The target was the excisionase-family DNA binding domain-containing protein from Bradyrhizobium.

Target sequence: MADNDNNKQRRLVEFKDGCRYGKFGKTKAYELIAQERIRAYKMGGKTLIDLDSIDEYHASLPRVESRAML

Starting nanobody, numbered sequentially along the chain: QVQLQESGGGLVQAGDSLRLSCAASGRTRSINSMGWFRQAPGKEREFVAGIRLLRGTTHYADFVKGRFTISRDNVKNTVYLQMNSLKPEDTAVYYCAASRSAMSLDSEKRVSYWGQGTQVTVSS

Computed backbone of the complex, before any changes:
């Protein structure tokens, strides 16, 4: 049994809903898309964001270090 | 930032199995996927298999044809390549690769970190 991105049902939402889900603004979202940090697709004139890729992005975030706050 | 250490290469006979390992260390939280590439003498390096670390989703080059399986152990930050039914044409240096990209790891352009490579030689 093999999991494969090509065979998986995508969880796509409209761009603004993706931003809300990911807790980032529009500028950051476009930056993340350009950096290939999240996945986005065109559907006609709309940009859709893959929620699984936002979960992956969140998992990669560094923790806030208490010494860095000093 | 991320160091990759391969192991498990060697000399085997056609039809044998071999398991490669790649341990990641350093700032591994930034890695979305890991995988394997290989380079045979006189050829360009080519993709073999990849795995997304969060969900374990796998993908393979067409030439694998079910003979190789990639897997992960997130506790050890290690990925494995189980290679079955080896053929002389599988002879190559196998490189572990890691990617920060959210896209599938299926080309060298998405690789962020490389291992040093481990030799696999399959005699007939």
């Amino acid at each position: 049994m093999a999991d494969n991105d090509n065979n998986k049902q995508r969880r796509l939402v409209e761009f603004k809903d993706g931003c809300r889900y990911g807790k980032f603004g529009k500028t950051k979202a476009y930056e993340l898309i350009a950096q290939e940090r999240i996945r986005a697709y065109k559907m006609g004139g709309k940009t859709l964001i893959d929620l699984d890729s936002i979960d992956e992005y969140h998992a990669s975030l560094p923790r806030v270090e208490s010494r860095a706050m000093l | 930032q991320v160091q990759l250490q391969e192991s498990g290469g060697g000399l085997v006979q056609a039809g044998d199995s071999l398991r490669l390992s790649c341990a990641a260390s350093g700032r591994t939280r930034s890695i979305n996927s890991m995988g394997w590439f290989r380079q045979a003498p006189g050829k360009e390096r080519e993709f073999v298999a990849g795995i997304r670390l969060l969900r374990g989703t796998t993908h393979y080059a067409d030439f694998v044809k079910g003979r190789f399986t990639i897997s992960r152990d997130n506790v050890k930050n290690t990925v494995y390549l189980q290679m079955n039914s080896l053929k002389p044409e599988d002879t190559a240096v196998y490189y572990c690769a890691a990617s920060r990209s959210a896209m599938s790891l299926d080309s060298e352009k998405r690789v962020s970190y490389w291992g040093q490579g481990t030799q696999v030689t399959v005699s007939s």

All structures and binding effects described here were computed rather than measured, and may be mistaken.

## Positions 55 and 110

The first variant combined R to L at binder positions 55 (CDR2) and 110 (CDR3). R55 had formed salt bridges with target D52 and D55, near the like-charged R11, while R110 had paired with target E36. The predicted result was that binding deteriorated. No reliable pose emerged. Leucine cannot pair with acidic side chains, which may explain the loss, although the replacements were not separated.

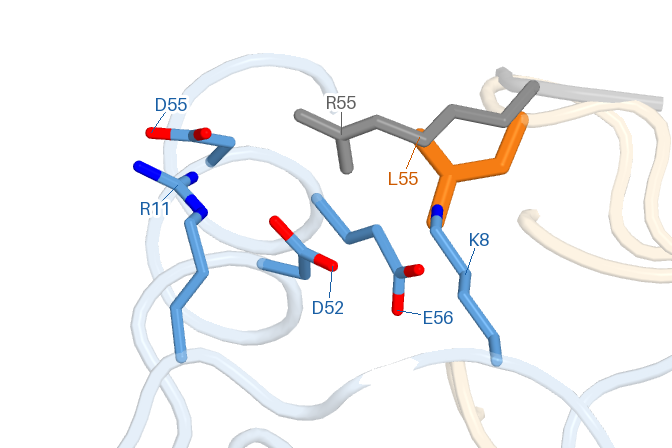
R to L at position 55, overlaid on the parent's pose near target R11, D52 and D55, with the old side chain gray, the new one orange and target residues blue. These views use one predicted model apiece and draw its polar contacts as dashes; the description keeps to bonds found in a majority of the models.

## Position 54

The replacement L to Y at position 54, in CDR2, altered a residue resting against target helix residues D55, E56 and A59. In this variant, predicted binding was about as strong as in the parent. Tyrosine met the same residues, while binder R52 lost its salt bridge to target D5. The larger ring apparently offered no net advantage, and leucine was kept.

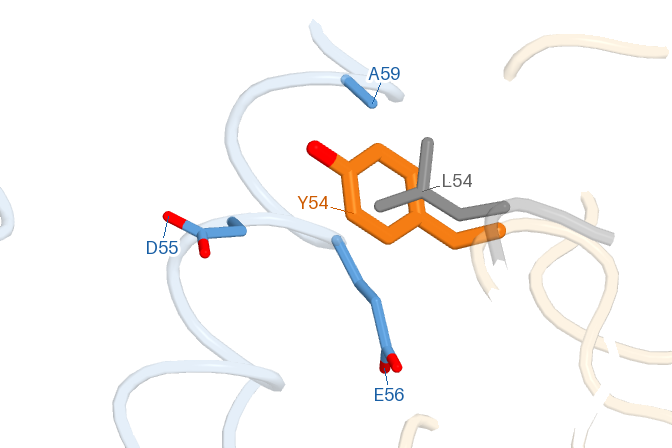
L to Y at position 54, with target D55, E56 and A59.

## Positions 57 and 101

T to S at position 57 was paired with S to A at position 101. T57, in CDR2, had lain against target D3, N4 and D5, and S101, in CDR3, had hydrogen-bonded to target E36. The pair probably left the binder holding the target less tightly, according to the prediction. The pose was uncertain, but removing threonine's methyl group or serine's hydroxyl could each have contributed.

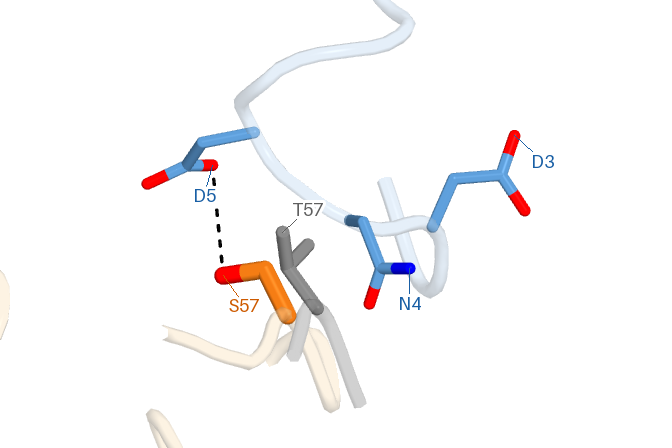
T to S at position 57, with target D3, N4 and D5.

## Position 57

T to K at position 57 replaced the threonine beside target D3, N4 and D5. On balance, predicted binding held steady. Lysine might suit this acidic stretch, but no dependable pose showed such a pairing, and the parent was retained.

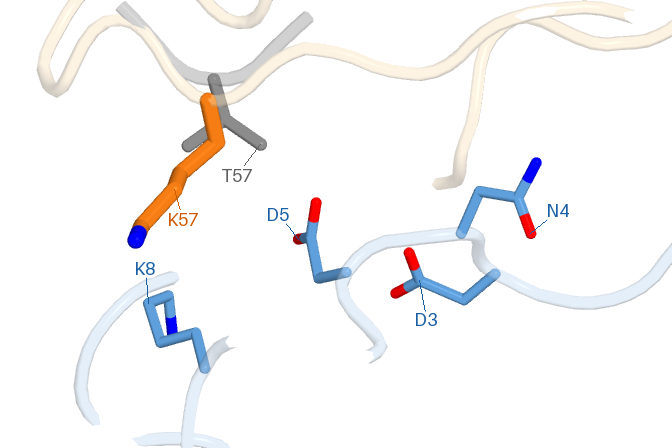
T to K at position 57, with target D3, N4, D5 and K8.

## Glutamine at position 103

M to Q at position 103 changed a CDR3 residue that had leaned on target E36 and R39. In this variant, the modelled association was weaker than in the parent. Its contacts could not be established with confidence. Glutamine is similar in length to methionine but more polar, and may have covered the nonpolar stems of those side chains less well.

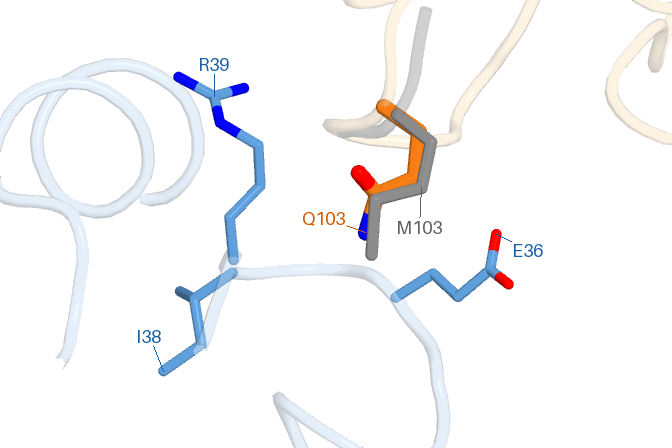
M to Q at position 103, with target E36, I38 and R39.

## Tyrosine at position 103

M to Y at position 103 replaced the same methionine beside target E36 and R39. The replacement was predicted to leave the binder gripping the target far more tightly. Tyrosine preserved those contacts, reached target Y41 and hydrogen-bonded to the backbone of A40. A broad ring with a polar tip seemed well matched to this target strand, which offered both side-chain surface and an accessible backbone. This variant became the parent.

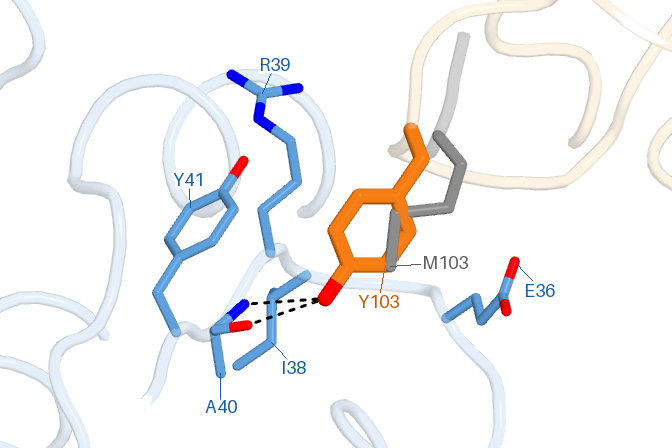
M to Y at position 103, with target E36, R39, A40 and Y41.

## Positions 32 and 58

N to I at position 32, in CDR1, accompanied T to S at position 58, in CDR2. N32 had made no steady target contact, and T58 only grazed target D3, N4 and D5 in this parent. The computed outcome was that binding improved. I32 settled against target E56, and S58 made a backbone hydrogen bond with N4, although binder R29 now approached the like-charged target R63. Either new attachment could have supplied the gain, and both replacements were carried forward.

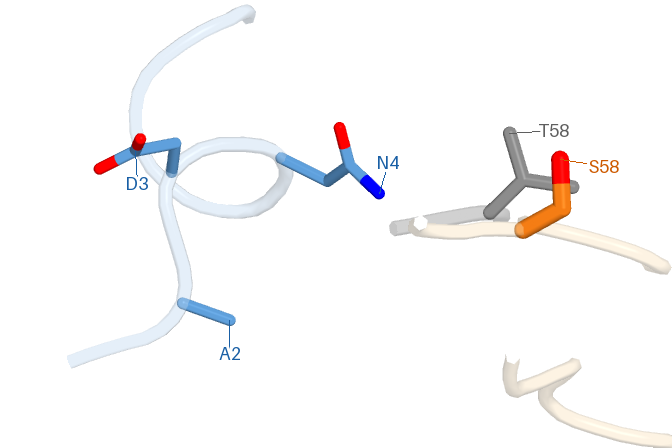
T to S at position 58, with target A2, D3 and N4.

## Aspartate at position 103

Y to D at position 103 removed the ring that contacted target E36, R39 and Y41 and bonded to the A40 backbone. In this variant, predicted binding was far weaker than in the parent. Aspartate lost those interactions and placed a negative charge near E36, so lost surface and repulsion probably acted together.

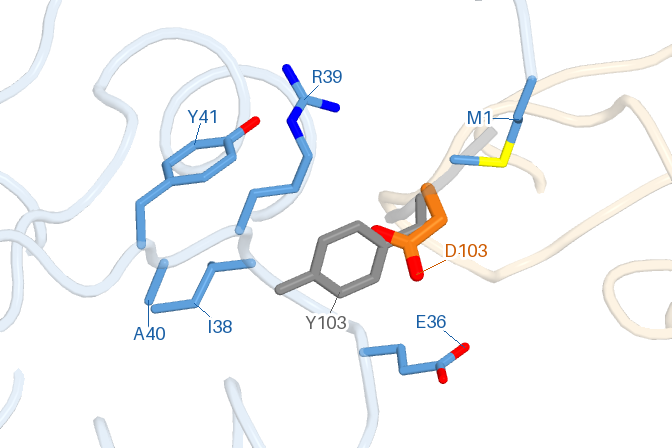
Y to D at position 103, with target E36, R39, A40 and Y41.

## Tyrosine at position 58

S to Y at position 58 replaced the serine that had a backbone hydrogen bond with target N4. The replacement was expected to make the binder hold the target more tightly. Y58 lay along target A2, D3 and N4 and formed backbone-to-backbone hydrogen bonds with N4 and D5. The ring plausibly steadied the target's N-terminal segment where the main chains could pair. This variant became the parent.

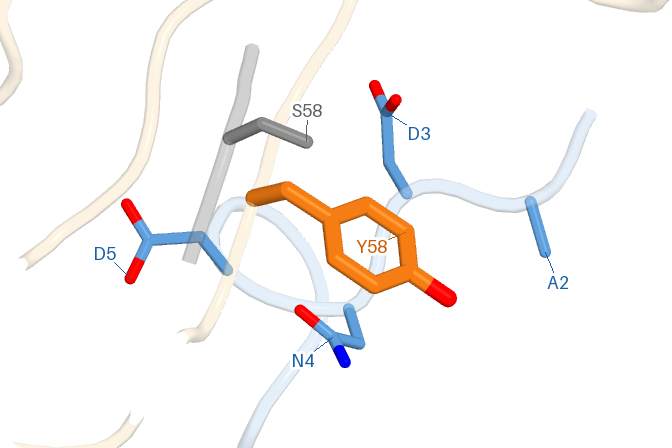
S to Y at position 58, with target A2, D3, N4 and D5.

## Leucine at position 58

Y to L at position 58 exchanged the tyrosine lying along target A2 to D5 for an aliphatic residue. The prediction was that binding deteriorated. Leucine merely brushed A2 and D3, and the backbone bonds disappeared, suggesting that hydrophobicity alone did not hold this segment.

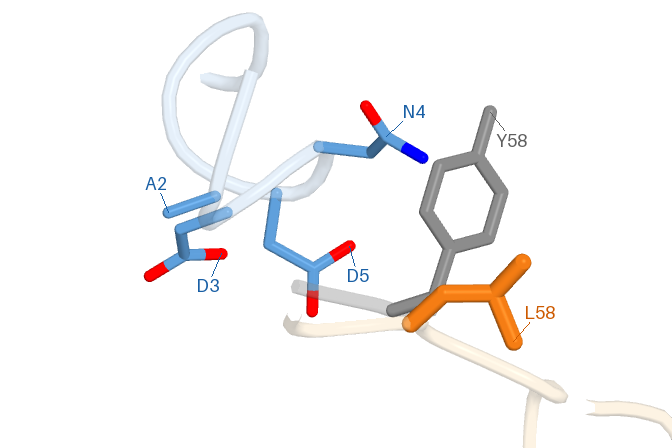
Y to L at position 58, with target A2, D3, N4 and D5.

## Positions 101 and 103

S to L at position 101 was combined with Y to K at position 103. S101 had hydrogen-bonded to target E36, and Y103 had spanned E36 and the R39 to Y41 strand. In this variant, modelled binding was much weaker than in the parent. Both new residues made only glancing contact around E36, and binder R110 lost its salt bridge there. Binder R29 gained contact with target R63, while R100 neared the like-charged target R37. The hold around E36 appeared to have loosened as a whole, and neither replacement could be singled out.

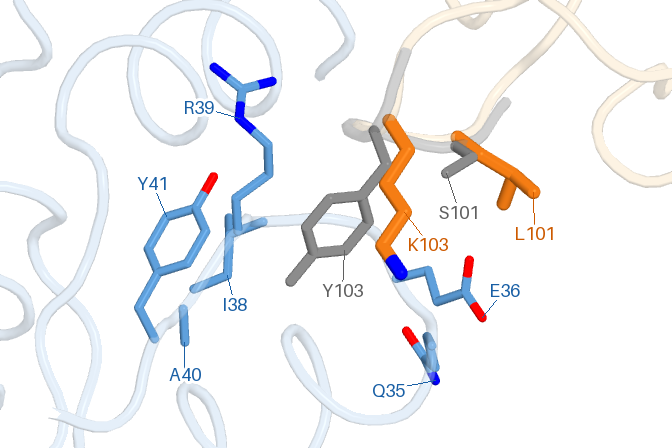
Y to K at position 103 and S to L at position 101, with target Q35, E36, R39 and Y41.

## Isoleucine at 102, phenylalanine at 103

A to I at position 102 came with Y to F at position 103. A102, in CDR3, had sat against target R37 and I38, with backbone hydrogen bonds to E36 and R39, while Y103 had bonded to the A40 backbone. The pair probably left the binder far less tightly bound, by the prediction. No trustworthy pose was obtained. Isoleucine may have crowded alanine's close fit, and phenylalanine lacked tyrosine's hydroxyl.

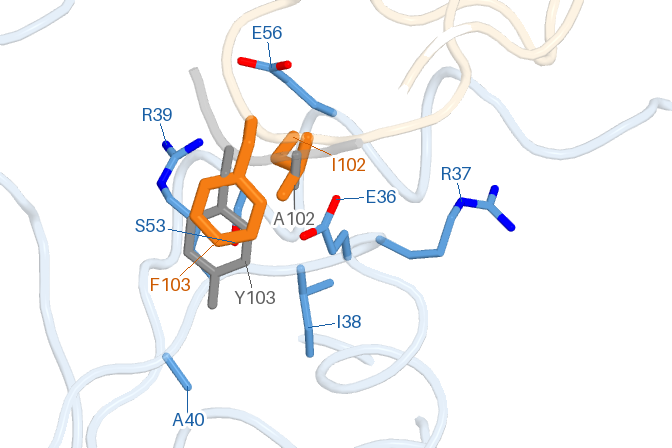
A to I at position 102 and Y to F at position 103, with target E36, R37, I38, R39 and A40.

## Arginine at 102, phenylalanine at 103

A to R at position 102 was also paired with Y to F at position 103, altering the same contacts along target E36 to Y41. The computed result was that binding deteriorated sharply. The pose was again unresolved. Arginine would bring bulk and positive charge near target R37 and R39, but because both variants carried F103, the losses could not be assigned to position 102.

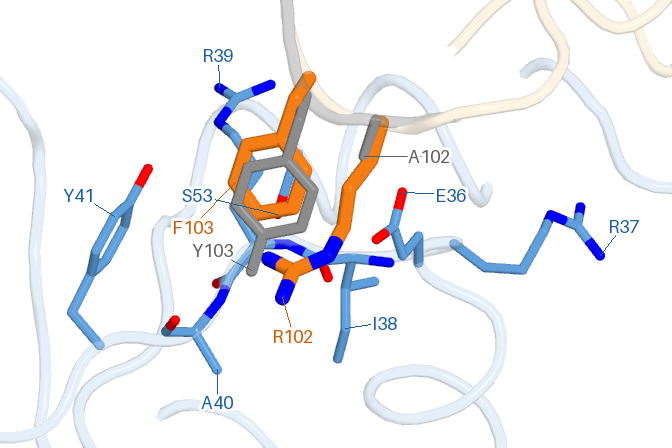
A to R at position 102 and Y to F at position 103, overlaid on the parent's pose near target E36 to Y41.

## Positions 29 and 58

R to G at position 29 accompanied Y to A at position 58. R29, in CDR1, had rested on target S60, L61 and P62, and Y58 on the N-terminal segment. In this variant, predicted binding was weaker than in the parent. G29 scarcely reached S60, and A58 had no persistent contact. Shortening the side chains presumably cost surface at both sites, in unknown proportions.

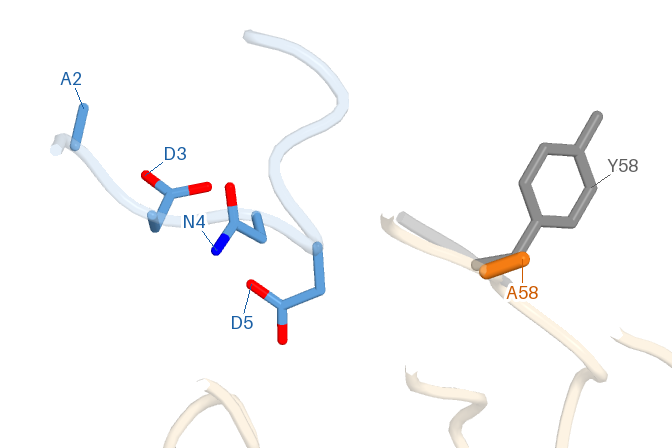
Y to A at position 58, with target A2, D3, N4 and D5.

## Position 104

S to D at position 104 changed a CDR3 residue that only skimmed target D5 and N6. The replacement was predicted to leave the binder attached about as tightly. Aspartate made no lasting contact, although binder R52 gained one with target R39. The position seemed peripheral, and serine was kept.

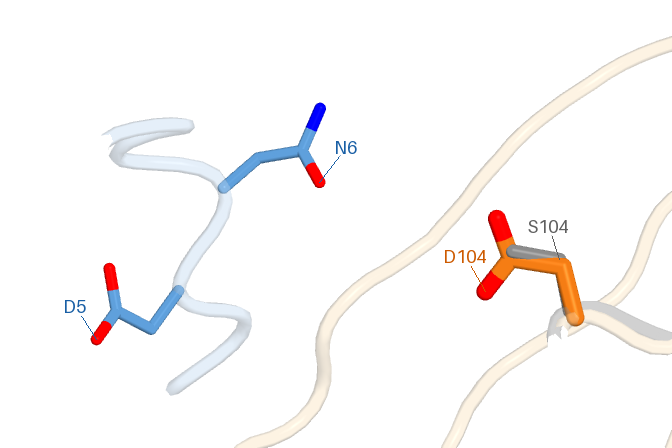
S to D at position 104, with target D5 and N6.

## Positions 54 and 58

L to I at position 54 was combined with Y to T at position 58. L54 had covered target D55, E56 and A59, and Y58 had lain along A2 to D5. Taken together, predicted binding deteriorated greatly. I54 kept only A59, T58 hardly met N4, and binder I32 lost target E56. New contacts from binder R29, F47 and R55, to target L61, M1 and D52 respectively, evidently did not compensate. Isoleucine's branching near the backbone may have fitted the helix poorly, though that replacement was not tested alone.

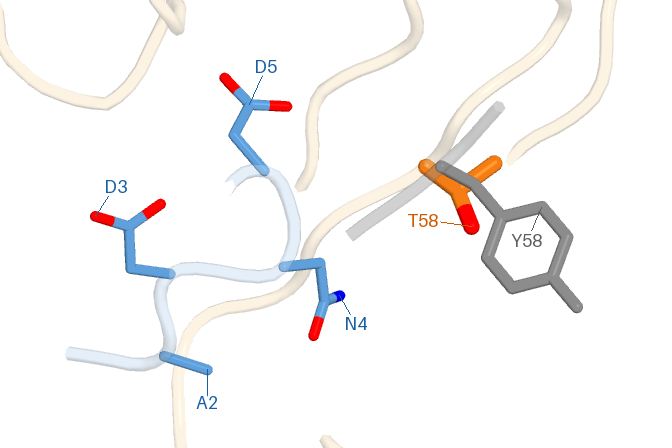
Y to T at position 58, with target A2, D3, N4 and D5.

## Lysine at position 101

S to K at position 101 removed the hydroxyl that bonded to target E36. In this variant, modelled binding roughly matched that of the parent. Lysine lay against E36, and binder R29 gained a hydrogen bond to the backbone of target A59. These contacts may have offset the lost bond, but serine was retained.

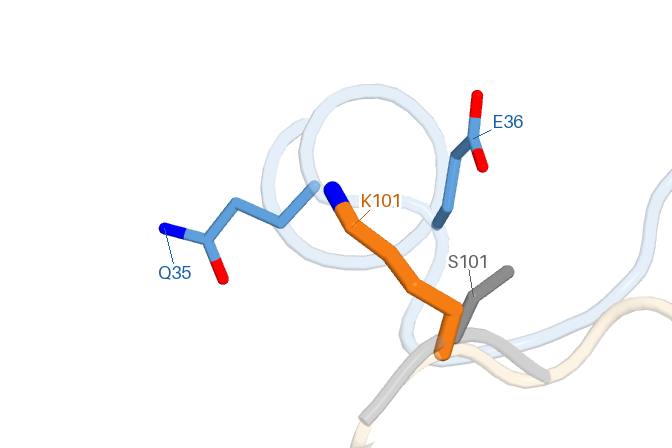
S to K at position 101, with target Q35 and E36.

## Alanine at position 101

S to A at position 101, now alone, also removed the hydroxyl bonded to target E36. The replacement was expected to leave the binder less tightly bound. Alanine made only slight contact with E36. Together with the lysine variant, this suggested that the position needed to engage E36, though not necessarily through a hydrogen bond.

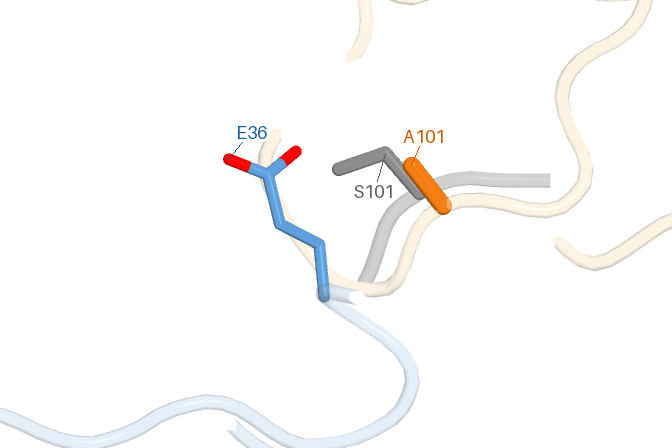
S to A at position 101, with target E36.

## Positions 58 and 104

Y to T at position 58 was paired with S to P at position 104. Y58 had held target A2 to D5, whereas S104 had only grazed D5 and N6. The overall prediction was that binding held steady. T58 had no stable contact and P104 only brushed D5, so the contacts did not explain the result. Proline may have compensated by stiffening CDR3, or Y58 may have mattered less than other variants implied. The parent was retained.

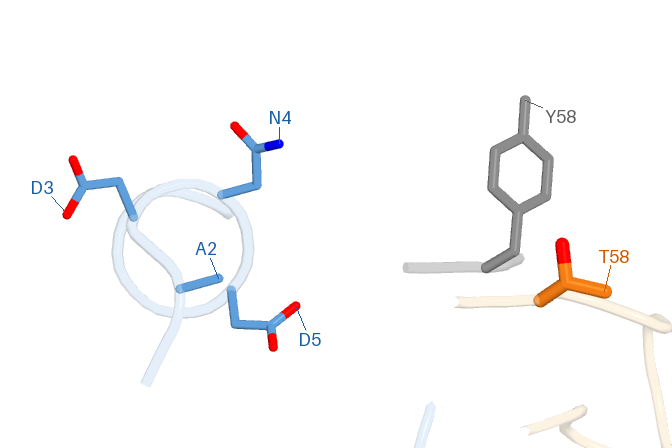
Y to T at position 58, with target A2, D3, N4 and D5.

## What the predictions favored

The best design carried N to I at position 32, T to Y at position 58 (by way of serine) and M to Y at position 103. It was predicted to bind far better than the starting nanobody, with moderate confidence in the modelled interface.

Final sequence: QVQLQESGGGLVQAGDSLRLSCAASGRTRSIISMGWFRQAPGKEREFVAGIRLLRGTYHYADFVKGRFTISRDNVKNTVYLQMNSLKPEDTAVYYCAASRSAYSLDSEKRVSYWGQGTQVTVSS

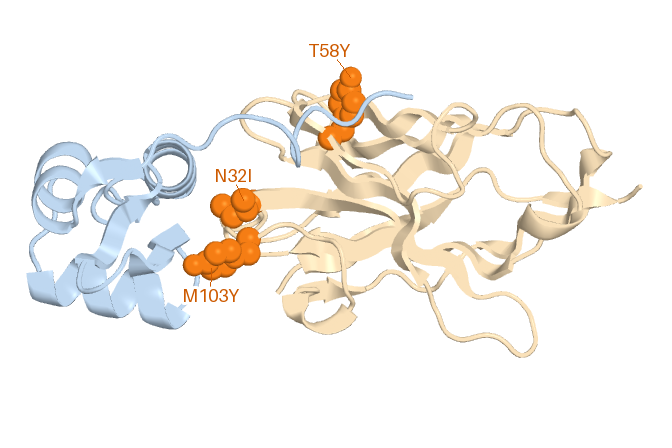
The final complex, with the target pale blue, the binder pale orange and side chains differing from the start as orange spheres.

The predictions most clearly favored tyrosine at binder position 103, where a ring could cover target E36, R39 and Y41 and a hydroxyl could reach the A40 backbone. Beside it, they supported a small A102, whose backbone bonded to the target, and a polar residue at 101, serine or lysine, that engaged E36. Tyrosine at 58 was preferred along the target's N-terminal segment, although threonine was tolerated alongside P104. The target helix accepted leucine or tyrosine at 54, with I32 against E56. Binder R52, R55 and R110 paired with acidic target residues and R29 covered S60 to P62, but none of these was tested alone.

The predictions disfavored aspartate or glutamine at 103, alanine at 101 and leucine at 58. On the less certain evidence of paired replacements, they also argued against exchanging R55 and R110 for leucine, combining I54 with T58, or enlarging A102 while removing the hydroxyl of Y103.